# Antibody Fv notebook: heavy and light chain mutations against an actinomycete HMA domain

Target, an HMA domain-containing protein from Actinomycetes: MSTVTLTTVPLTCPSCIATIERGLARRPGVDAVKVRFASNAVRVEYDPGKVTRDDLVADLDALGYPVRK

Starting antibody Fv, heavy chain then light chain: VH: DVQLQESGPGLVKPSQSLSLTCSVTGYFRHKIFDWNWIRQFPGNKLEWMGYIDELGDTYYNPSLKNRVSITRDTSKNQFFLKLNSVTAEDTARYYCTREQLNMFYWGQGTLVTVSA VL: DIVMTQSQKFMSTSVGDRVSITCKASQNIVTYLAWYQQKPGQSPKLLIYSASTRFTGVPDRFTGSGSGTDFTLTINNMKSEDLADYFCQQLVYDPQTFGAGTKLELK

Co-folded model of the target and the binder:
């Protein structure tokens, strides 16, 4: 298992947290998701044999919370 | 099972620093977690002091006005609280906790009295 | 800071009763709420997390409900061992905050 922290655009409400955590958790290979609201940080524990960092970035973009460069 | 045990001096003089150790035993399933310090004042009010996470990143309660630092030694499964410039108002029972996916595991707590 | 309000500081109850303890958040916290039980001389013990999920080993007479700002811990068939202080905690906003507690007492 690997971990990554992805910083998104500013999160504006607590329902964003639930949307992100539930949305990313649906992908096979994602074991845990934790959002830090104050820093717009999305921490993901995942199996790199099943899902990539780029997959998670694309998922966040599709949910409406693109990762900032 | 996860167990947490606080240790440190029970008596601290005003203006000095309070230093506590949390020793952790047991198996953790997930790699994403927070180590927290939470204190309970006389009268039972609970105050979250801050955390250190699995990456070593910290976040502190602004009410503590930068008096607090939390550090860790992952090789010993320990994490530490330092609270500077203590006063009698810092007298409390101090708990260490592990938060993992919204589940909190608490130590037994250690009483720290700040008195001349 | 998010204020967690437990409007009843004390509740009188009897063994066998159904007891409901409320907690109100000053802002929407979705379901990021925990309930704790604390007996004298002990650390808080987790009962409910994510508003409604019982922690391992917690009897099914304890149930949590609510979302958004209004939350309830219900004890069905109250037992003498359930006499304790009960606290809620929100986990969405930093700093995390706790309610002031509700103490269950015998009538």
């Amino acid at each position: 298992m690997s971990t990554v922290t992805l910083t998104t655009v500013p999160l504006t409400c607590p329902s964003c947290i639930a949307t992100i955590e539930r949305g990313l958790a649906r992908r096979p290979g994602v074991d845990a998701v934790k959002v830090r609201f104050a820093s717009n940080a999305v921490r993901v524990e995942y199996d790199p044999g099943k899902v990539t960092r780029d997959d998670l970035v694309a998922d966040l973009d599709a949910l409406g919370y693109p990762v900032r460069k | 099972d996860v167990q947490l045990q606080e240790s440190g001096p029970g008596l601290v003089k005003p203006s000095q620093s309070l230093s506590l150790t949390c020793s952790v035993t047991g198996y953790f399933r997930h790699k994403i977690f927070d180590w927290n310090w939470i204190r309970q004042f006389p009268g039972n009010k609970l105050e979250w002091m801050g955390y250190i996470d699995e990456l070593g990143d910290t976040y502190y309660n602004p009410s503590l006005k930068n008096r607090v630092s939390i550090t860790r030694d992952t090789s010993k499964n320990q994490f530490f609280l330092k609270l500077n410039s203590v006063t009698a108002e810092d007298t409390a029972r101090y708990y260490c906790t592990r938060e993992q996916l919204n589940m909190f595991y608490w130590g037994q707590g250690t009483l720290v009295t700040v008195s001349a | 800071d998010i204020v967690m309000t437990q409007s009843q500081k004390f509740m009188s109850t009897s063994v066998g009763d159904r007891v409901s303890i409320t907690c109100k958040a000053s802002q929407n916290i979705v379901t990021y709420l925990a309930w704790y039980q604390q007996k004298p001389g002990q650390s808080p013990k987790l009962l409910i997390y994510s508003a409604s999920t019982r922690f391992t080993g917690v009897p099914d007479r304890f149930t949590g409900s609510g979302s958004g700002t209004d939350f309830t811990l219900t004890i069905n068939n109250m037992k003498s061992e359930d006499l304790a202080d009960y606290f809620c905690q929100q986990l969405v906003y930093d700093p995390q905050t706790f309610g002031a507690g509700t103490k269950l007492e015998l009538k």

Everything here, structures and binding outcomes alike, is computed by a prediction model and may not reflect real binding. Residues are numbered sequentially along each chain shown.

The site on the target has two faces. One is a set of strands: T3, T5, D31 to K34, R36, and R43 to E45. The heavy chain covers these. In the starting model, heavy I32 lies against A32, K34, R43, V44 and E45, while heavy D34, D53 and E54 form salt bridges with the arginines R36 and R43. The other face is helical, with P14, I17, A18 and E21, and lies beside loop residue F37. The light chain covers it with N28, V30, Y32, V92 and Y93. The starting design is the first baseline.

## 1. Heavy I32Y with heavy Y51G

In the baseline, I32 (CDR-H1) makes the strand contacts listed above, and Y51 (CDR-H2) stacks against target R36 and hydrogen-bonds to it. When I32Y and Y51G are introduced together, predicted binding to the target is weakened. Y32 still reaches R43, V44 and E45, and adds T3, V4 and hydrogen bonds to the backbone of V4 and V44. G51 has no lasting contact. Losing the tyrosine's hold on R36 may contribute, but the pair cannot be separated. The baseline stands.

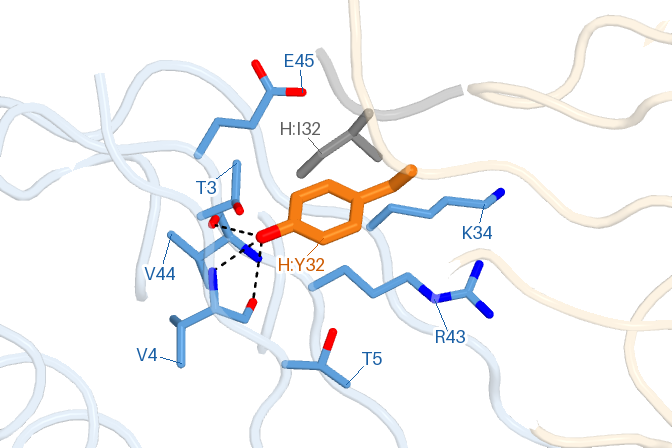
Close-up of heavy I32Y, with the old side chain gray, the new one orange and target residues including T3, V4, R43, V44 and E45 blue. Only one of the repeated predictions is pictured each time, with dashes for its possible hydrogen bonds; only those that persist from model to model count as bonds in the text.

## 2. Light Y32E

Light Y32 (CDR-L1) rests on target I17, A18 and E21 and hydrogen-bonds to E21. Model output for Y32E: essentially unaltered binding to the target. E32 keeps only the I17 contact. Glutamate would not be expected to favor a place beside the target's own E21, yet the model registers no clear cost, and small contact gains by light V92 and D94 may offset the loss. The baseline is unchanged.

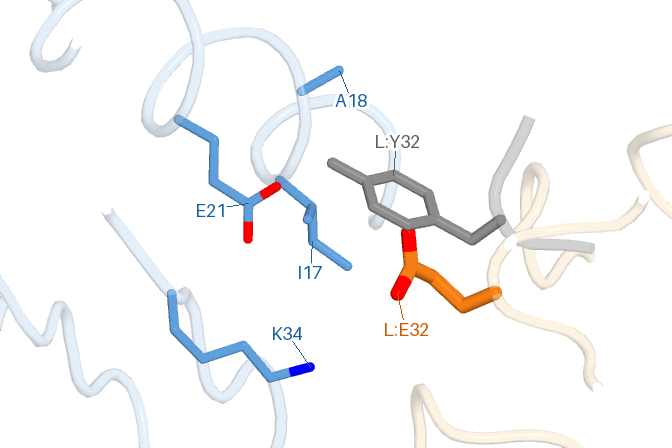
Close-up of light Y32E, with target residues I17, A18, E21 and K34.

## 3. Heavy I32Y with heavy F33L

I32 has its broad strand contacts in the baseline, while its neighbor F33 only grazes target R43. If I32Y and F33L are introduced together, the predicted verdict for binding is a large impairment. The model gives no reliable placement for either new side chain, so there are no new contacts to interpret. Both replacements are nonpolar or aromatic, so lost hydrophobicity alone is not an obvious explanation, and neither mutation can be blamed separately. The baseline stands.

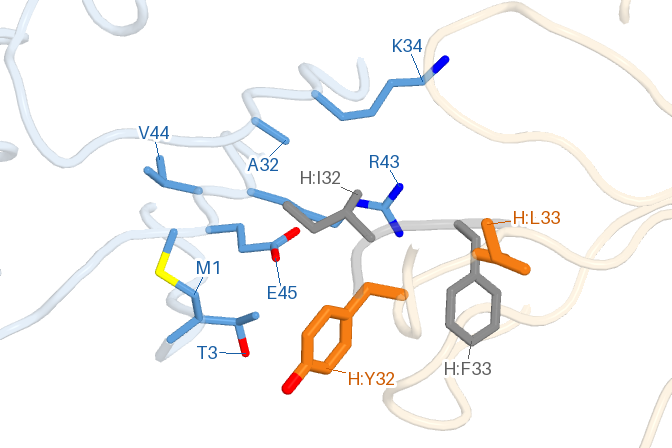
Heavy I32Y and F33L laid onto the earlier design's pose, near target residues including A32, K34, R43, V44 and E45.

## 4. Heavy D34W with heavy E54W

Two acids change here. D34 (CDR-H1) forms salt bridges with target R36 and R43, and E54 (CDR-H2) forms one with R43. Incorporating D34W and E54W together is predicted to reduce affinity greatly. Neither tryptophan is placed with confidence. A likely reason is charge: two negative side chains facing positive arginines are replaced by large neutral ones. The share owed to each is unknown. The baseline stands.

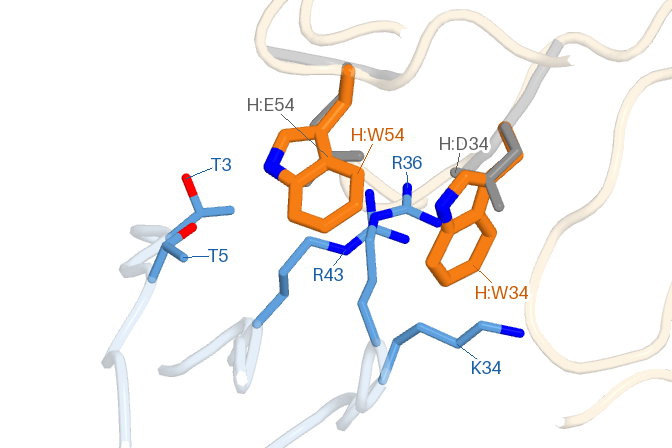
Heavy D34W and E54W laid onto the earlier design's pose, near target residues including K34, R36 and R43.

## 5. Light V30I

V30 (CDR-L1) sits against target P14 on the helical face. Summary line: V30I and predicted binding to the target. Direction: downward, plainly though not drastically. I30 still meets P14, and the one recorded loss is distant, between heavy I32 and target K34. The contacts do not really explain the result; the slightly larger side chain may simply fit less well. The baseline stands.

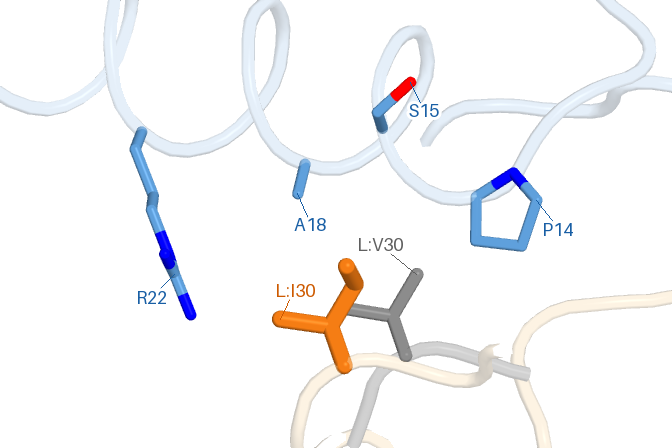
Close-up of light V30I, with target residues P14, S15, A18 and R22.

## 6. Heavy E54A

This trial changes E54 alone, the CDR-H2 acid that pairs with target R43. E54A in the heavy chain, when compared with the baseline, produces looser predicted binding. A54 comes only marginally near R43, and the salt bridge is gone. The inference is straightforward: alanine has no charge to offer the arginine. The baseline stands.

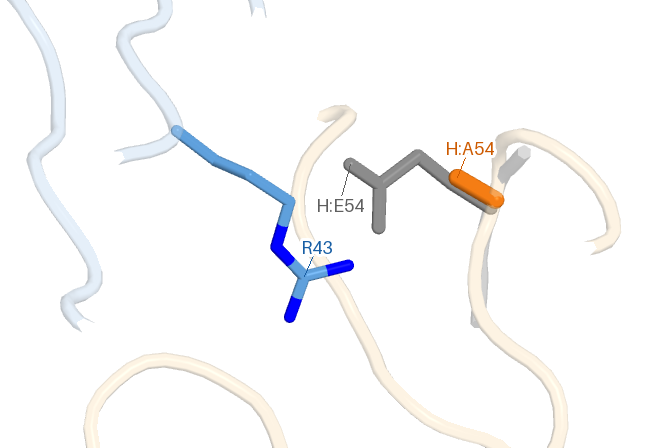
Close-up of heavy E54A, with target residue R43.

## 7. Heavy I32R with light N28T

Heavy I32 covers the strand residues A32, K34 and R43 to E45, while light N28 (CDR-L1) touches target P14. When I32R and N28T are introduced into the baseline, predicted binding is strongly weakened. Neither new side chain has a trustworthy position. Arginine brings positive charge close to target K34 and R43, a probable source of repulsion, though the contribution of N28T cannot be excluded. The baseline stands.

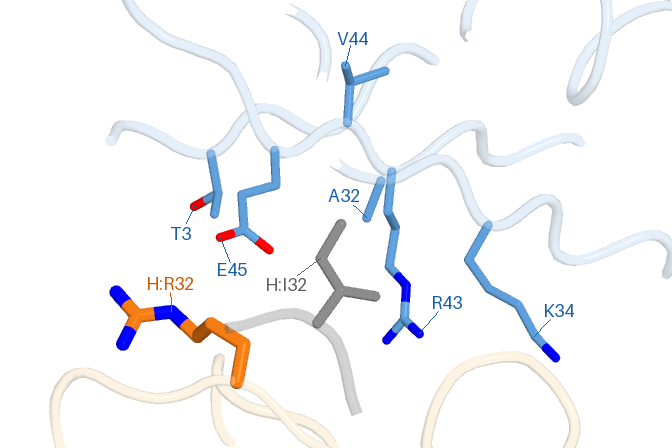
Heavy I32R laid onto the earlier design's pose, near target residues including A32, K34, R43, V44 and E45.

## 8. Heavy H30Y with light Y93F

H30 (CDR-H1) lies at the margin of target D31, A32 and E45. Light Y93 (CDR-L3) rests on P14 and F37. Model output for H30Y with Y93F: improved binding to the target. Y30 stays at the same margin, and F93 keeps both of its predecessor's contacts. Phenylalanine lacks tyrosine's hydroxyl, which may suit the nonpolar P14 and F37, but the two mutations arrive together and neither earns the credit alone. Both are carried forward, so the baseline now has heavy Y30 and light F93.

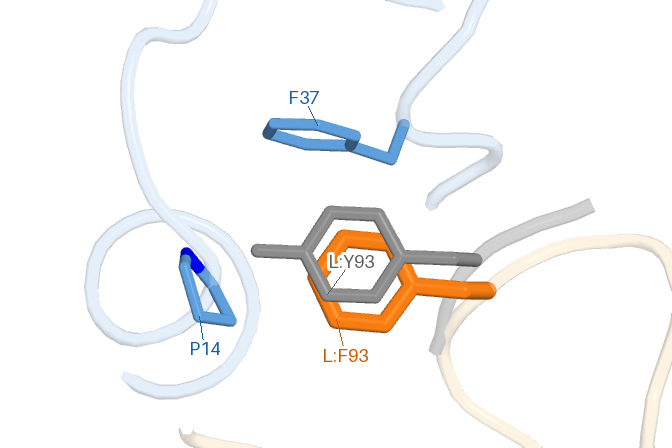
Close-up of light Y93F, with target residues P14 and F37.

## 9. Heavy E54K

E54 still forms its salt bridge with target R43 in the new baseline. If E54K is introduced, the predicted verdict for binding is a severe impairment. K54 has no dependable placement. Reversing the charge probably sets lysine against arginine, like against like, and this result is worse relative to its baseline than E54A was to its own. The baseline stands.

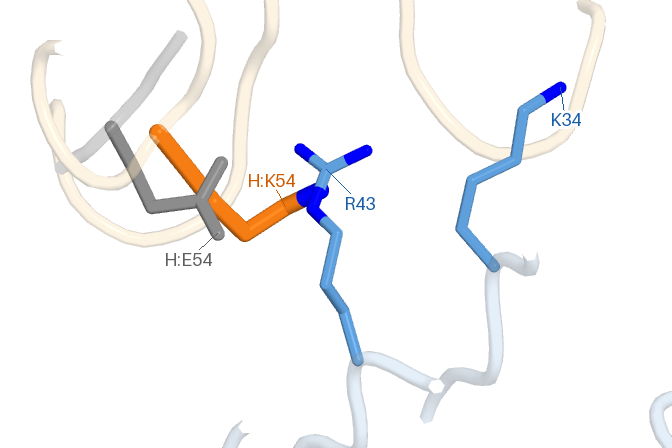
Heavy E54K laid onto the earlier design's pose, near target residues K34 and R43.

## 10. Light V30I, on the new baseline

The mutation from trial 5 returns, now alongside heavy Y30 and light F93. V30 again sits against target P14. Incorporating V30I is predicted to reduce affinity, again to a plain degree. I30 keeps P14 and even adds A18, so contact count offers no explanation. Valine's smaller size may matter here, but that remains a guess. The baseline stands.

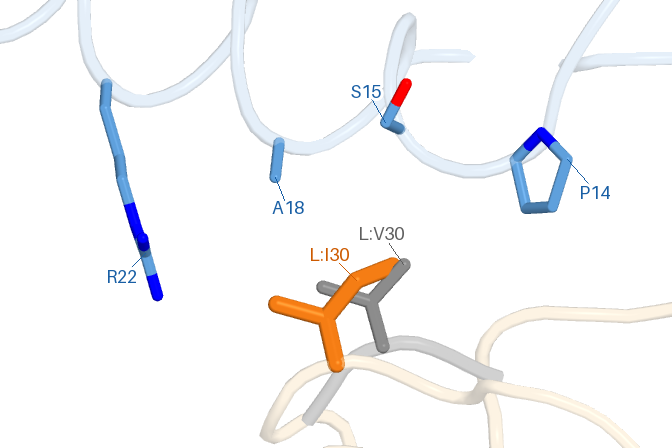
Close-up of light V30I on the updated design, with target residues P14, S15, A18 and R22.

## 11. Heavy F33D

The backbone of F33 (CDR-H1) hydrogen-bonds to target R43. Summary line: F33D and predicted binding to the target. Direction: downward. D33 keeps the backbone bond, but neighboring K31 loses its contact with T3 and its hydrogen bonds to M1 and E45. Replacing a large aromatic side chain with a small charged one may disturb the loop, and an added acid near R43 is evidently not enough to compensate in the model. The baseline stands.

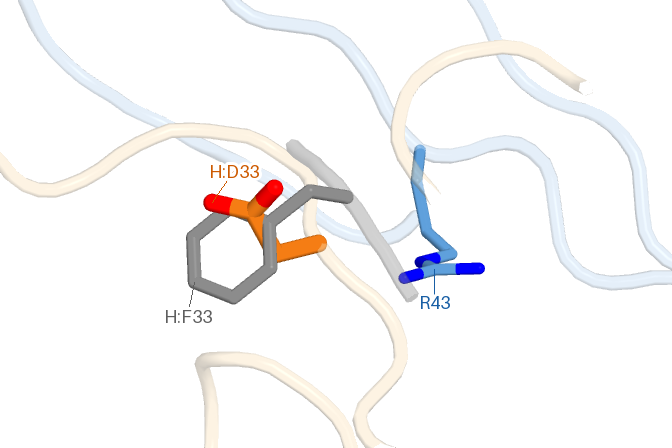
Close-up of heavy F33D, with target residue R43.

## 12. Heavy I32G

I32 is now changed by itself. In this baseline it lies against target R43, V44 and E45. I32G in the heavy chain, when compared with the baseline, produces far looser predicted binding. The glycine is not confidently positioned. With no side chain, it cannot supply the nonpolar surface that isoleucine offers, which is the likely reason. The baseline stands.

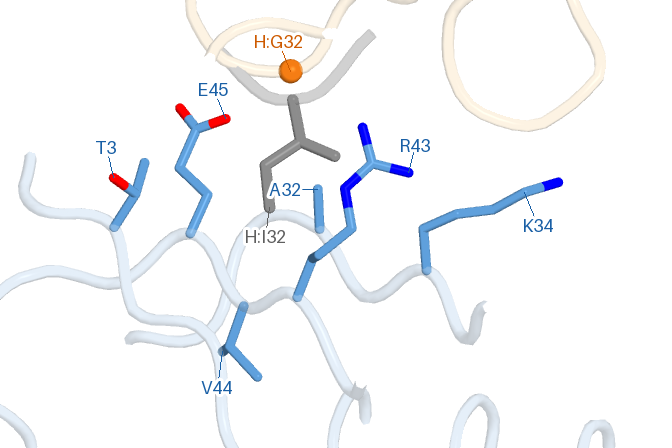
Heavy I32G laid onto the earlier design's pose, near target residues including A32, K34, R43, V44 and E45.

## 13. Light V92K

V92 (CDR-L3) touches target I17. When V92K is introduced into the baseline, predicted binding is strongly weakened. K92 actually gains contact: it meets P14 and I17 and hydrogen-bonds to the P14 backbone. Elsewhere, light N28 and V30 let go of P14, and the heavy F33 backbone bond to R43 disappears. A charged side chain is probably a poor match for this largely nonpolar patch. The baseline stands.

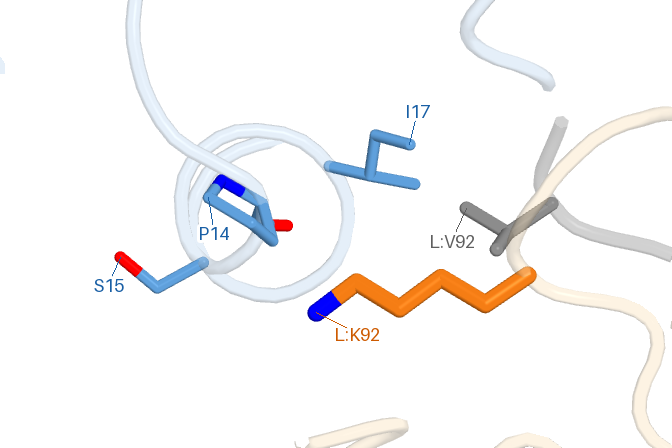
Close-up of light V92K, with target residues P14, S15 and I17.

## 14. Heavy L101F

L101 (CDR-H3) rests on target A32. Model output for L101F: severely impaired binding to the target. F101 still touches A32, and no other contact change is recorded, so the contacts do not account for the size of the drop. The bulkier, rigid ring may be hard to accommodate. The baseline stands.

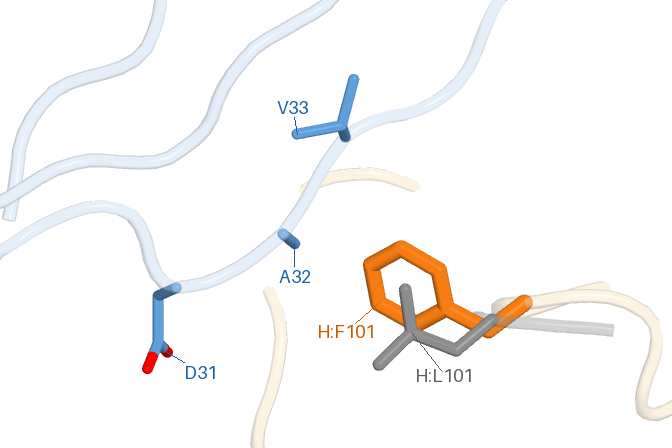
Close-up of heavy L101F, with target residues D31, A32 and V33.

## 15. Heavy R29A

R29 (CDR-H1) comes only loosely near target E45. If R29A is introduced, the predicted verdict for binding is no clear change. A29 occupies the same loose position, and neighboring Y30 now touches A32. With so little contact to lose, a small effect is unsurprising. The baseline stands.

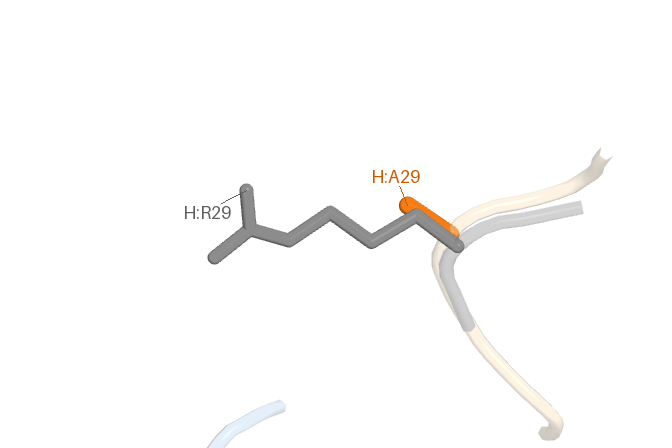
Close-up of heavy R29A, with no target residue close enough to be drawn.

## 16. Heavy L55N

L55 (CDR-H2) lies at the fringe of target T5. Incorporating L55N is predicted to boost affinity. N55 hydrogen-bonds to T5, and heavy Y30 settles against A32. The polar amide probably suits threonine better than leucine's greasy side chain, which cannot form such a bond. L55N is carried forward into the baseline.

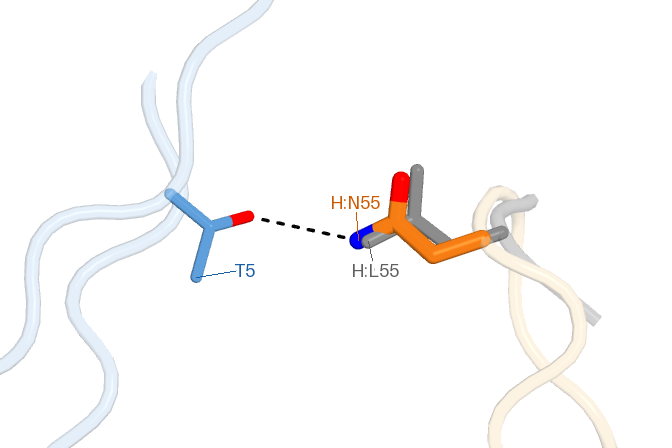
Close-up of heavy L55N, with target residue T5.

## 17. Heavy Y59G

Y59 (CDR-H2) has no lasting contact with the target in this baseline. Summary line: Y59G and predicted binding to the target. Direction: upward. G59 makes no lasting contact either. Light V92 gains P14, while heavy E99 and N102 lose K34 and light N28 loses P14. That balance does not explain the gain, and no firm reason can be given. Y59G joins the baseline.

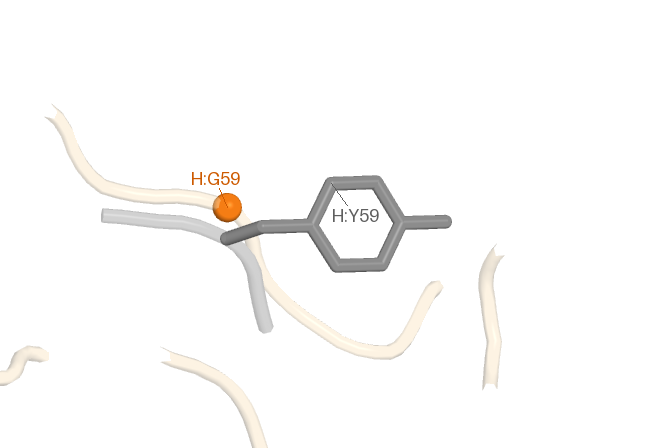
Close-up of heavy Y59G, with no target residue close enough to be drawn.

## 18. Light F93I

F93, present since trial 8, rests on target P14 and F37. F93I in the light chain, when compared with the baseline, produces roughly equivalent predicted binding. I93 keeps both contacts. Heavy D53, E99 and N102 regain bonds to R43 or K34, while light Y32 loses its bond to the A18 backbone. Both side chains are nonpolar, which fits the similar outcome. The baseline stands.

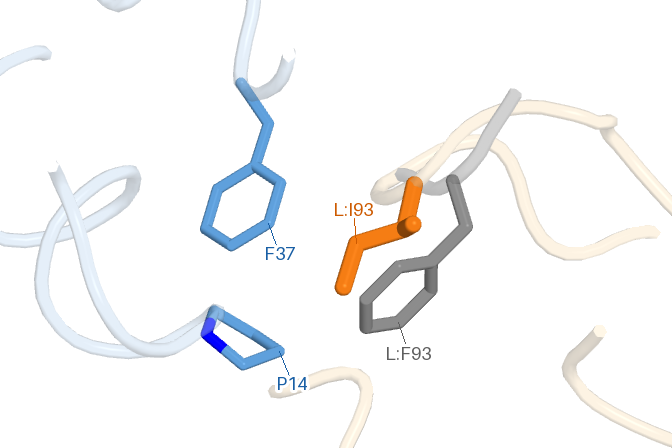
Close-up of light F93I, with target residues P14 and F37.

## The final design

The last baseline is the overall best. It carries heavy H30Y, L55N and Y59G and light Y93F, and is predicted to bind far better than the start: VH: DVQLQESGPGLVKPSQSLSLTCSVTGYFRYKIFDWNWIRQFPGNKLEWMGYIDENGDTGYNPSLKNRVSITRDTSKNQFFLKLNSVTAEDTARYYCTREQLNMFYWGQGTLVTVSA VL: DIVMTQSQKFMSTSVGDRVSITCKASQNIVTYLAWYQQKPGQSPKLLIYSASTRFTGVPDRFTGSGSGTDFTLTINNMKSEDLADYFCQQLVFDPQTFGAGTKLELK

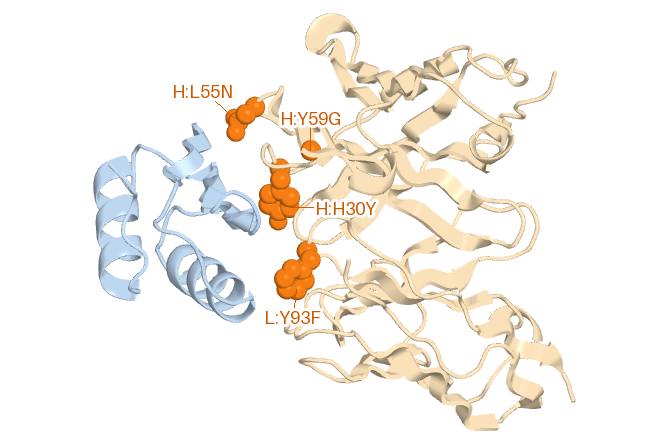
The whole final complex, with the target pale blue, the binder pale orange, and the side chains that differ from the start as orange spheres.

## What this target wants from a binder

The predictions favor acids facing the target's R36 and R43. Heavy E54 is the clearest case: alanine costs binding and lysine costs more. Heavy D34 and D53 make similar salt bridges, but D34 is tested only alongside E54W, and D53 not at all.

Heavy 32 favors isoleucine against R43, V44 and E45. Glycine alone fails badly in the model; tyrosine and arginine also do poorly, but always with a second mutation. Heavy F33 is best left aromatic, since aspartate weakens predicted binding. Heavy L101 favors leucine over phenylalanine beside A32. At heavy 55, a polar asparagine that can reach T5 is favored over leucine.

Around P14, the light chain favors modest nonpolar side chains: valine at 30 rather than isoleucine, and valine at 92 rather than lysine. Light 93 accepts phenylalanine or isoleucine about equally. Light 32 and heavy 29 look tolerant, though each rests on one substitution. Glycine at heavy 59 helps for reasons the contacts do not show.

The main things to avoid are positive charge facing the arginines, lost nonpolar cover at heavy 32, and charge or extra bulk in snug nonpolar spots. A retained contact is no guarantee: V30I, V92K and L101F all keep theirs and still fare worse in the predictions.